Mutating an antibody Fv against the MIB/HERC2 domain of mib1

The target is the MIB/HERC2 domain of the Xenopus laevis E3 ubiquitin-protein ligase mib1.

Target, whose residues carry no prefix: SKKITARGIFAGARVVRGVDWQWEDQDGGNGRRGKVTEIQDWSASSPHSAAYVLWDNGAKNLYRVGFEGMSDLKCVQDA

Starting Fv, with heavy (H:) and light (L:) chains each numbered sequentially: VH: EVQLVQSGAEVKKPGASVKVSCKASGYDFKAWMMYWVRQAPGQGLEWIGEITPIIGKANFNEKFKSRATLTVDTSTSTAYLELSSLRSEDTAVYYCARDSSLHYWGQGTLVTVSS VL: DIQMTQSPSSLSASVGDRVTITCKASQNIFEDLAWFQQKPGKAPKGLIRSAGSLASGVPSRFSGSGSGTDFTLTISSLQPEDFATYYCQQLYGLYDTFGQGTKVEIK

In silico complex, binder last:
């Protein structure tokens, strides 16, 4: 089985910054895309609440996708 | 402007530990992952690990996992790499970099391990 | 771990030469590969991201190509400031890994 966050984010998902984004221009700017590489826990008490993203600009970071109800990311549909 | 300023060179004996600091400025320190890489003399680059400052979570190259510790102090915007049980093959320049895109690097810290 | 194999390990070239450096991954990394340059005594500098996207401020004589497991960095007309060591880096896996490096020297 594969890990899916409470927000429906999973490894391999294409994403853009979400409504709770607070991570400056790590993504290269609003609307720029990345790929989720792994679902992780933001904390021990909050399983499957975070996602590692490799942005198309090459940056990586860990983002909240369910931790404290936050949505740092949202999935995008292919055009 | 983004700056990463590392602590000065260190000379250590085998079996000792070293702690390298990397003081950041010009950006939101807690928001960006800090990346650590080393380069032995005449050799290529070797990833040590990364740390997510806002939660203090580190990931390591398996080679270093038992001997390396990554920490941050968000009040001083400083990241630290500590490497224990040093051996002569740990002689290298140690770099911090802001995230894996490799655009912003510290100046490097030479750690020499010799008996 | 994803192994990255660069070739050649070194080469000698003259100003104006076309230089090609290759990097092979031990498994499919799609386009998640970067190239960077390092001069002696200096920190590395990013050149190419996503296999073929030029970083800001990098001259157009640098280009990258490839996907999957086989990748190429090309310098179309070598300049004096291009004598350096070049590394590839895979960004697909959880643990980034680097190629061994290719030293480009004056012939």
């Amino acid at each position: 089985s594969k890990k899916i966050t409470a927000r429906g984010i999973f490894a391999g998902a294409r994403v853009v910054r979400g409504v709770d984004w607070q991570w400056e221009d790590q993504d290269g700017g609003n609307g720029r895309r990345g790929k989720v590489t792994e679902i992780q826990d933001w904390s021990a008490s909050s399983p499957h609440s975070a996602a590692y993203v490799l942005w198309d600009n090459g940056a990586k970071n860990l983002y909240r996708v369910g931790f404290e109800g936050m949505s740092d990311l949202k999935c995008v549909q292919d055009a | 402007e983004v700056q990463l300023v590392q602590s000065g060179a260190e000379v250590k004996k085998p079996g000792a530990s070293v702690k390298v600091s990397c003081k950041a400025s010009g950006y939101d320190f807690k928001a960006w992952m800090m990346y650590w890489v080393r380069q032995a003399p005449g050799q290529g680059l070797e990833w040590i690990g990364e740390i997510t400052p806002i939660i203090g979570k580190a990931n390591f190259n398996e080679k270093f996992k038992s001997r390396a510790t990554l920490t941050v102090d968000t009040s001083t915007s400083t990241a630290y790499l500590e490497l224990s049980s040093l051996r002569s093959e740990d002689t290298a320049v140690y770099y911090c970099a802001r995230d894996s895109s490799l655009h912003y690097w510290g100046q490097g810290t030479l750690v020499t391990v010799s008996s | 771990d994803i192994q990255m194999t660069q070739s050649p390990s070194s080469l000698s070239a003259s100003v104006g030469d076309r230089v090609t450096i290759t990097c092979k991954a031990s498994q499919n990394i799609f386009e998640d590969l970067a190239w960077f340059q390092q001069k002696p005594g200096k920190a590395p500098k990013g050149l190419i991201r996503s296999a073929g996207s030029l970083a800001s401020g990098v001259p157009s004589r640098f280009s990258g190509s490839g996907s999957g497991t086989d990748f190429t960095l090309t310098i179309s007309s070598l300049q004096p400031e291009d004598f350096a060591t070049y590394y590839c880096q895979q960004l697909y896996g959880l643990y980034d890994t680097f190629g061994q490096g290719t030293k480009v020297e004056i012939k």

All structures and binding outcomes described here are computed predictions, with no measurement behind them.

Trial 1 applies H:Y27L + H:D99L to the starting design, in which H:Y27 grazes E24 and H:D99 grazes A59. The predicted effect is negative, and the start remains the current lead. The variant cannot be placed reliably on the target, and two such light contacts do not explain the setback.

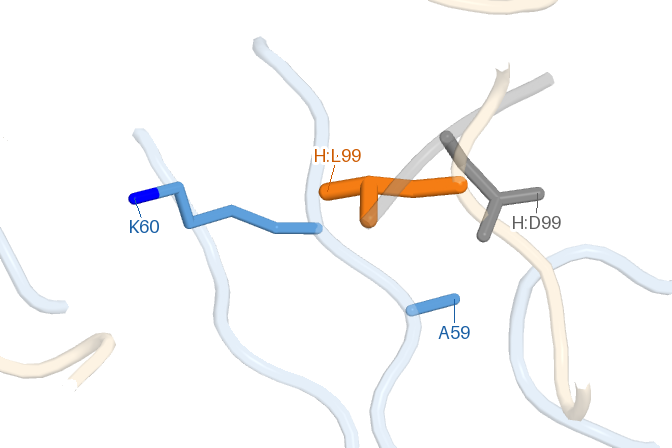
H:D99L beside A59 and K60, with the old side chain gray, the new one orange and target residues blue. In every panel, a dashed line is a polar contact in that particular model; the text goes by what most predictions agree on, which may be fewer bonds.

Trial 2 makes H:W32K + H:K57T. In CDR-H1, H:W32 hydrogen-bonds to E24 and lies against E24, D25 and Q26, while H:K57 in CDR-H2 hydrogen-bonds to Q40. The variant is expected to be a weaker binder and is dropped. Its position is uncertain. Lysine might complement the acidic loop in charge, but probably cannot replace a broad ring, although either mutation could be responsible.

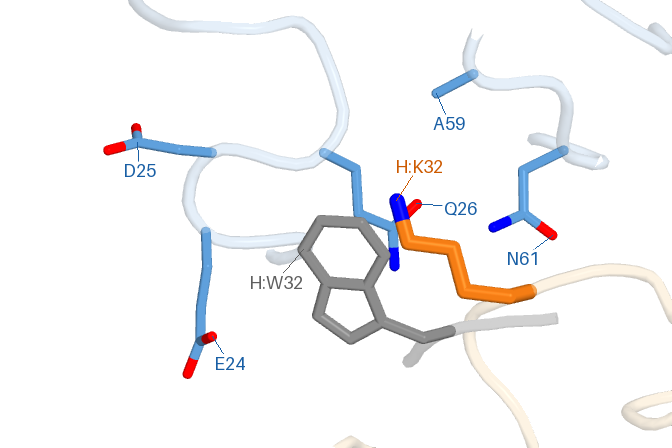
H:W32K with target residues E24, D25, Q26, A59 and N61.

Trial 3 combines H:D28N + H:E50L. H:D28 rests against the similarly charged E24, and H:E50 hydrogen-bonds to Y52. The pair is predicted to be tolerated, without a gain, so the current lead stays. H:N28 only brushes E24, H:L50 has no stable target contact, and H:W32 loses its packing against E24. Relief of charge repulsion may offset the lost contacts.

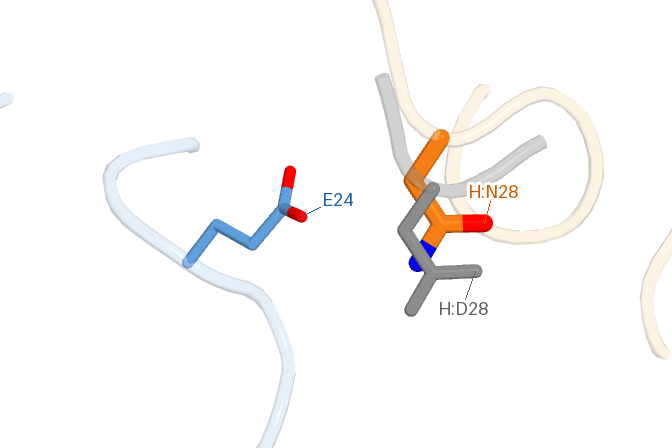
H:D28N next to target residue E24.

Trial 4 tests H:W32Y alone, changing the ring that lies along E24, D25 and Q26. The mutation is predicted to be damaging and is not kept. No dependable binding geometry emerges. Since tyrosine is also aromatic and can donate a hydrogen bond, the particular size and shape of tryptophan seem to matter.

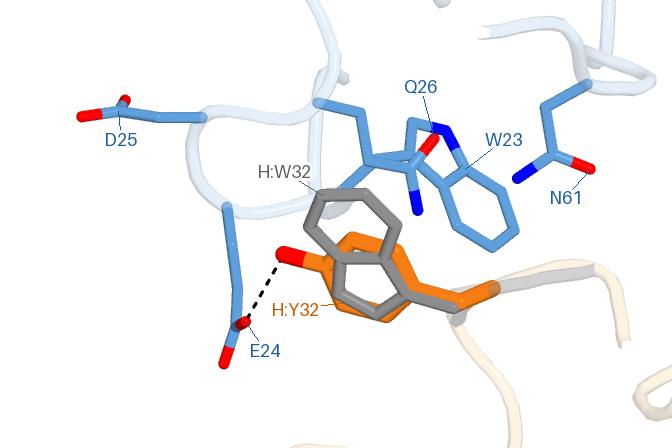
H:W32Y with target residues W23, E24, D25, Q26 and N61.

Trial 5 introduces H:S100T + L:L91M. H:S100 in CDR-H3 hydrogen-bonds to the G58 backbone. L:L91 in CDR-L3 sits against L54 and K60 and makes a backbone hydrogen bond to K60. The variant is inferior by the score and is set aside. Its contacts cannot be assigned with confidence, but an added branch or a longer side chain may fit poorly here.

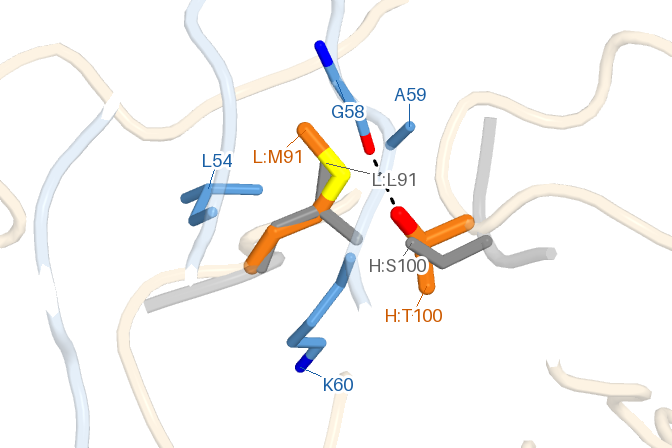
L:L91M and H:S100T near L54, G58, A59 and K60.

Trial 6 makes H:D99Q, replacing the CDR-H3 aspartate that grazes A59. This design is expected to be a stronger binder and becomes the current lead. H:Q99 hydrogen-bonds to the backbones of G58 and K60 and lies against A59 and K60, while H:S101 gains a bond to the N57 backbone. Hydrogen bonds from H:E50 to Y52, H:S100 to G58 and L:R49 to N57 disappear. Glutamine's longer reach and ability to donate hydrogen bonds apparently outweigh these losses.

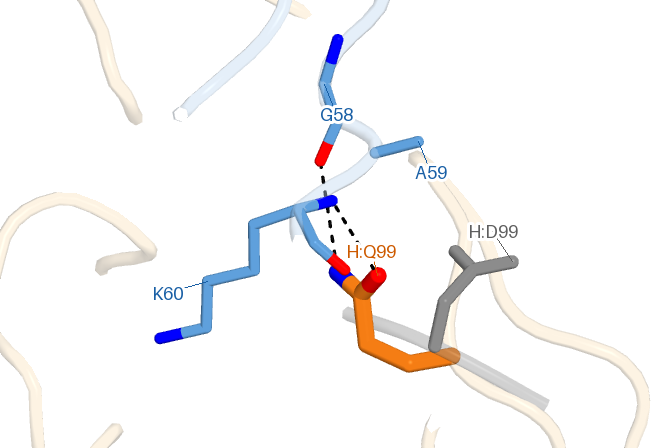
H:D99Q with target residues G58, A59 and K60.

Trial 7 adds L:L91E + L:G93F. In the current lead, L:L91 lightly contacts L54 and G58, and L:G93 just reaches K60. The predicted effect is strongly negative, and both mutations are discarded. The modelled placement is unreliable. A charge beside the hydrophobic L54 could be costly, as could a bulky ring where the loop had a flexible glycine.

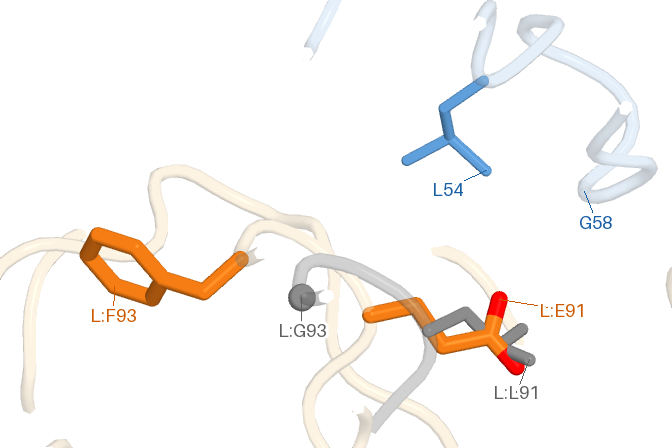
L:L91E and L:G93F near L54 and G58.

Trial 8 pairs H:Y35R + L:L94I. H:Y35 leans against K60, and L:L94 against E38. The result is far superior by the score and becomes the current lead. L:I94 contacts Y52 as well as E38. H:E50 now packs against Y52 and hydrogen-bonds to it in place of H:N59, and L:R49 recovers its bond to the N57 backbone. Better packing around Y52 is a plausible cause, but neither mutation is isolated, and H:R35 may contribute despite sitting near the positive K60.

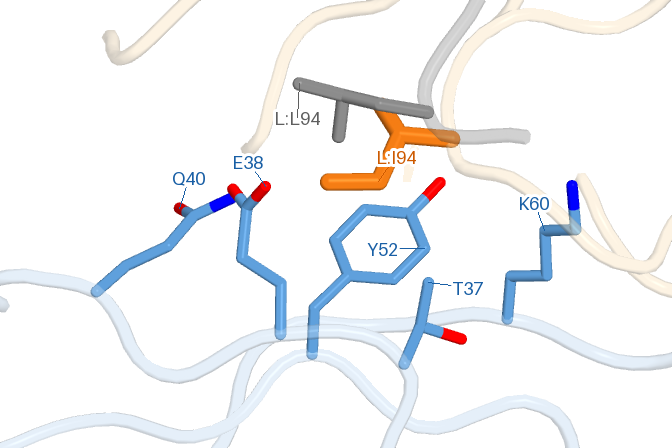
L:L94I with target residues T37, E38, Q40, Y52 and K60.

Trial 9 makes H:W32V + H:R35T, replacing the tryptophan that bonds to E24 and covers Q26, along with the arginine near K60. The pair is predicted to be severely damaging and is rejected. No trustworthy complex results. Valine offers neither a ring nor a side-chain hydrogen bond, which probably accounts for some of the loss.

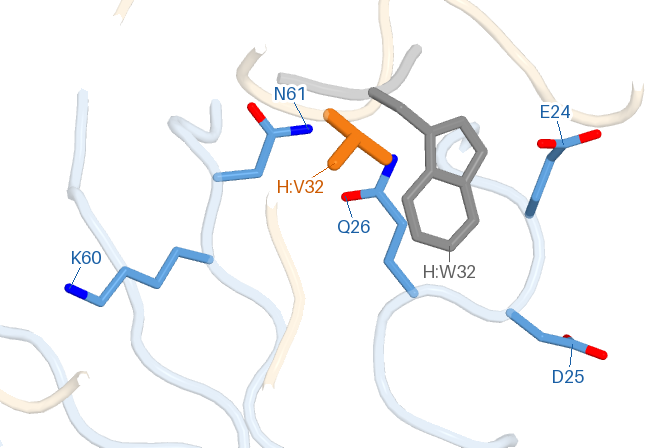
H:W32V, laid onto the earlier design's pose, near E24, D25, Q26, K60 and N61.

Trial 10 tests L:L91G. In the current lead this leucine lies against L54 and K60, with a backbone hydrogen bond to K60. The variant is expected to be a much weaker binder and is not retained. The backbone bond survives, but the side-chain packing is gone, as is that of L:R49 against N57. The position seems to need hydrophobic bulk, and glycine may also loosen the loop.

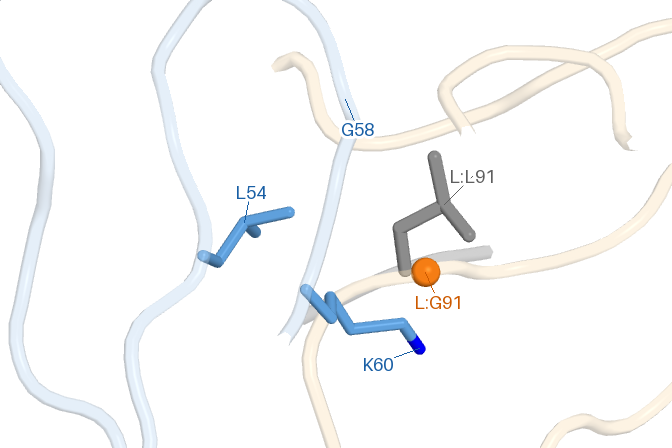
L:L91G with target residues L54, G58 and K60.

Trial 11 introduces H:W32R at the tryptophan that engages E24 and Q26. By the score it is far inferior, leaving the current lead unchanged. H:R32 forms a salt bridge with D25 and still contacts Q26, and H:M33 gains contact with L62, but the E24 hydrogen bond is lost. Charge pairing appears to be a poor substitute for the fit of the rigid indole.

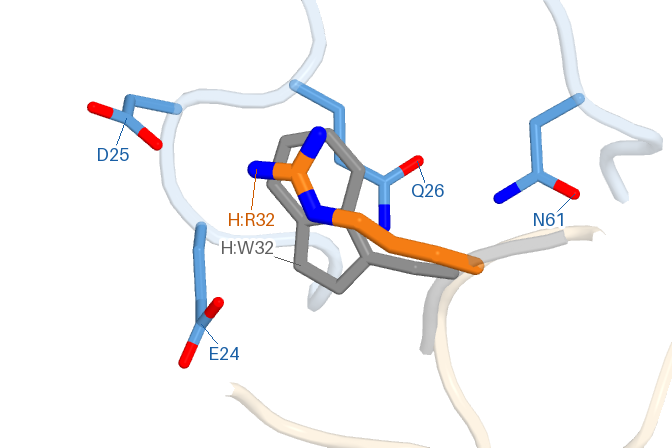
H:W32R with target residues E24, D25, Q26 and N61.

Trial 12 combines H:R35K + H:N59T. H:R35 lies near K60, and H:N59 skims Q40 and Y52. The predicted effect is large and negative, so neither is kept. H:K35 remains near K60, and H:T59 makes no lasting target contact. H:K57 gains a bond to Q40, but H:E50 loses packing with Y52, L:L91 loses packing with L54, and L:R49 loses its bond to N57. These modest substitutions may unsettle the wider interface.

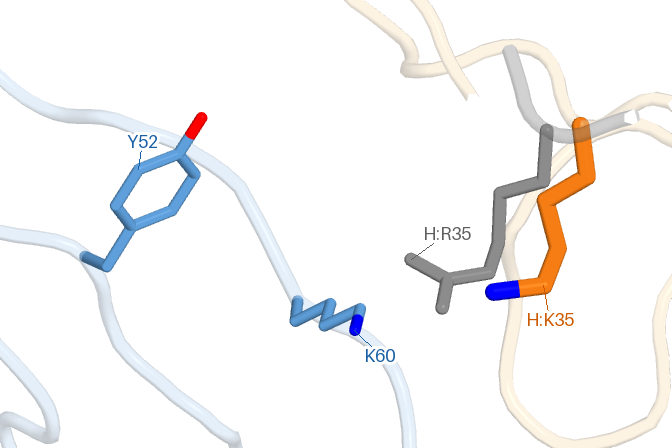
H:R35K near target residues Y52 and K60.

Trial 13 makes H:A31I + L:L91I. H:A31 touches W23 and has backbone hydrogen bonds to Q26 and N61, while L:L91 contacts L54 and K60. The pair is predicted to be advantageous and joins the current lead. Both positions keep their backbone bonds. H:I31 reaches E24 as well as W23, and L:I91 shifts its packing to G58. L:D32 loses its salt bridge with K35, and L:R49 its hold on N57. A better hydrophobic fit at one or both sites probably compensates.

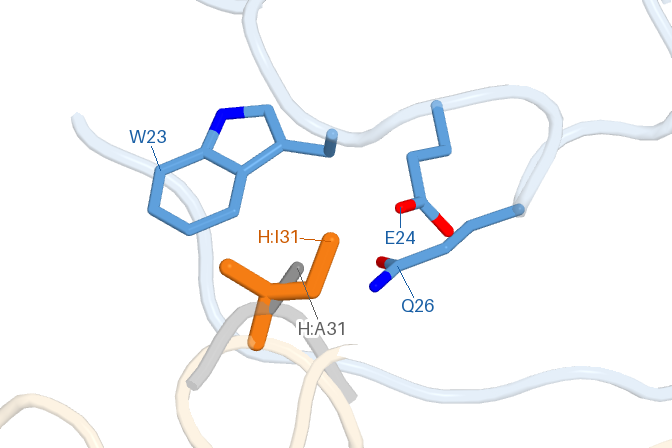
H:A31I with target residues W23, E24 and Q26.

Trial 14 applies H:E50H + L:S50Q. H:E50 both hydrogen-bonds to and rests against Y52, whereas L:S50 only brushes D56. A much weaker binder is expected, and the current lead stands. H:H50 keeps the bond without the packing, and L:Q50 merely grazes L54, D56 and G58. Polar links to Y52, K35 and N57 return elsewhere, but H:K57 loses packing with Q40 and L62, and L:I91 with G58. Close packing seems to count for more than those links.

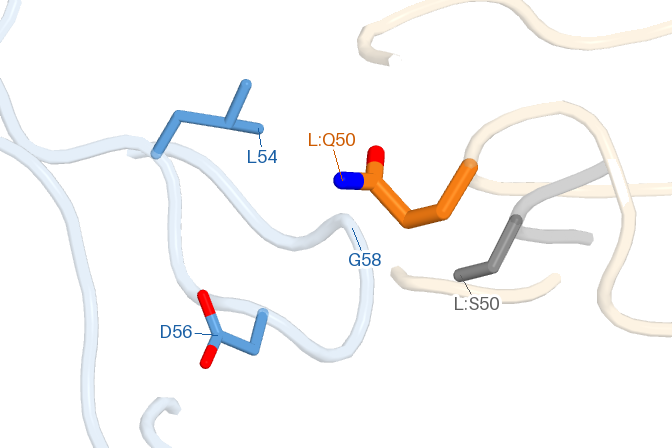
L:S50Q near target residues L54, D56 and G58.

Trial 15 tests H:M33I + H:S101A. H:M33 lies against Y52 and N61, and H:S101 against G58. The predicted effect is about neutral, and the pair is not adopted. H:I33 keeps the same partners, while H:A101 only skims N57, G58 and A59. The salt bridge from L:D32 to K35 returns as the bond from H:W32 to E24 goes, so gains and losses may cancel.

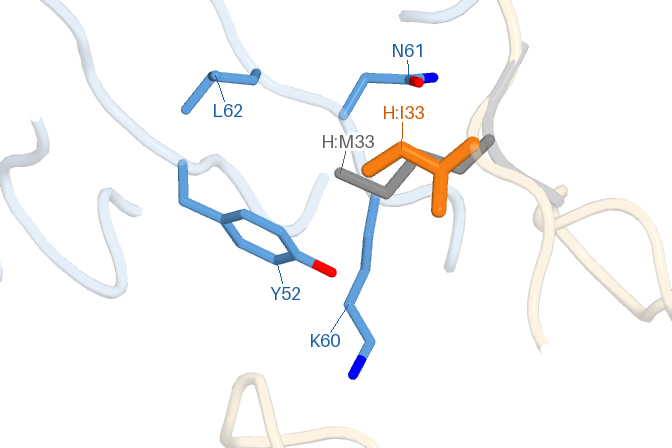
H:M33I with target residues Y52, K60, N61 and L62.

The best design is that of trial 13, carrying H:A31I + H:Y35R + H:D99Q + L:L91I + L:L94I. It is expected to be a far stronger binder than the start, and its interface is modelled with confidence.

Final sequence: VH: EVQLVQSGAEVKKPGASVKVSCKASGYDFKIWMMRWVRQAPGQGLEWIGEITPIIGKANFNEKFKSRATLTVDTSTSTAYLELSSLRSEDTAVYYCARQSSLHYWGQGTLVTVSS VL: DIQMTQSPSSLSASVGDRVTITCKASQNIFEDLAWFQQKPGKAPKGLIRSAGSLASGVPSRFSGSGSGTDFTLTISSLQPEDFATYYCQQIYGIYDTFGQGTKVEIK

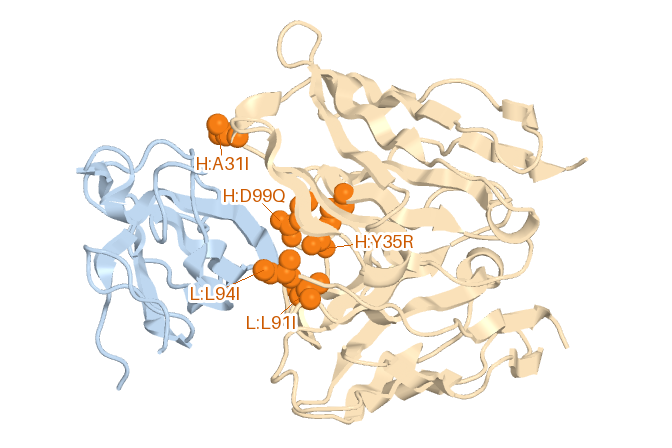
The final complex, with the target pale blue, the binder pale orange and side chains that differ from the start as orange spheres.

The predictions favor a binder that combines backbone hydrogen bonds with close packing. Along G58 to K60, they favor glutamine at H:99, the only gain traced to a single mutation, with a branched hydrophobic residue at L:91. L:G93 and the acidic L:D96 also hold K60. The loop from W23 to Q26 is best served by tryptophan at H:32, with isoleucine beside it at H:31, while H:I54 and H:I55 cover W42. Around Y52, the preferred design has glutamate at H:50, isoleucine at L:94 and methionine at H:33, where isoleucine also appears acceptable. Support for H:R35 with L:I94, and for H:I31 with L:I91, applies to each pair together.

The predictions argue against replacing H:W32, even with another aromatic residue or a complementary charge, and against removing the side chain at L:91. They also disfavor the tested pairs that replace H:R35 or bring charge and bulk to L:91 and L:93. An extra salt bridge or hydrogen bond seems a poor trade when it costs a well-fitted side chain.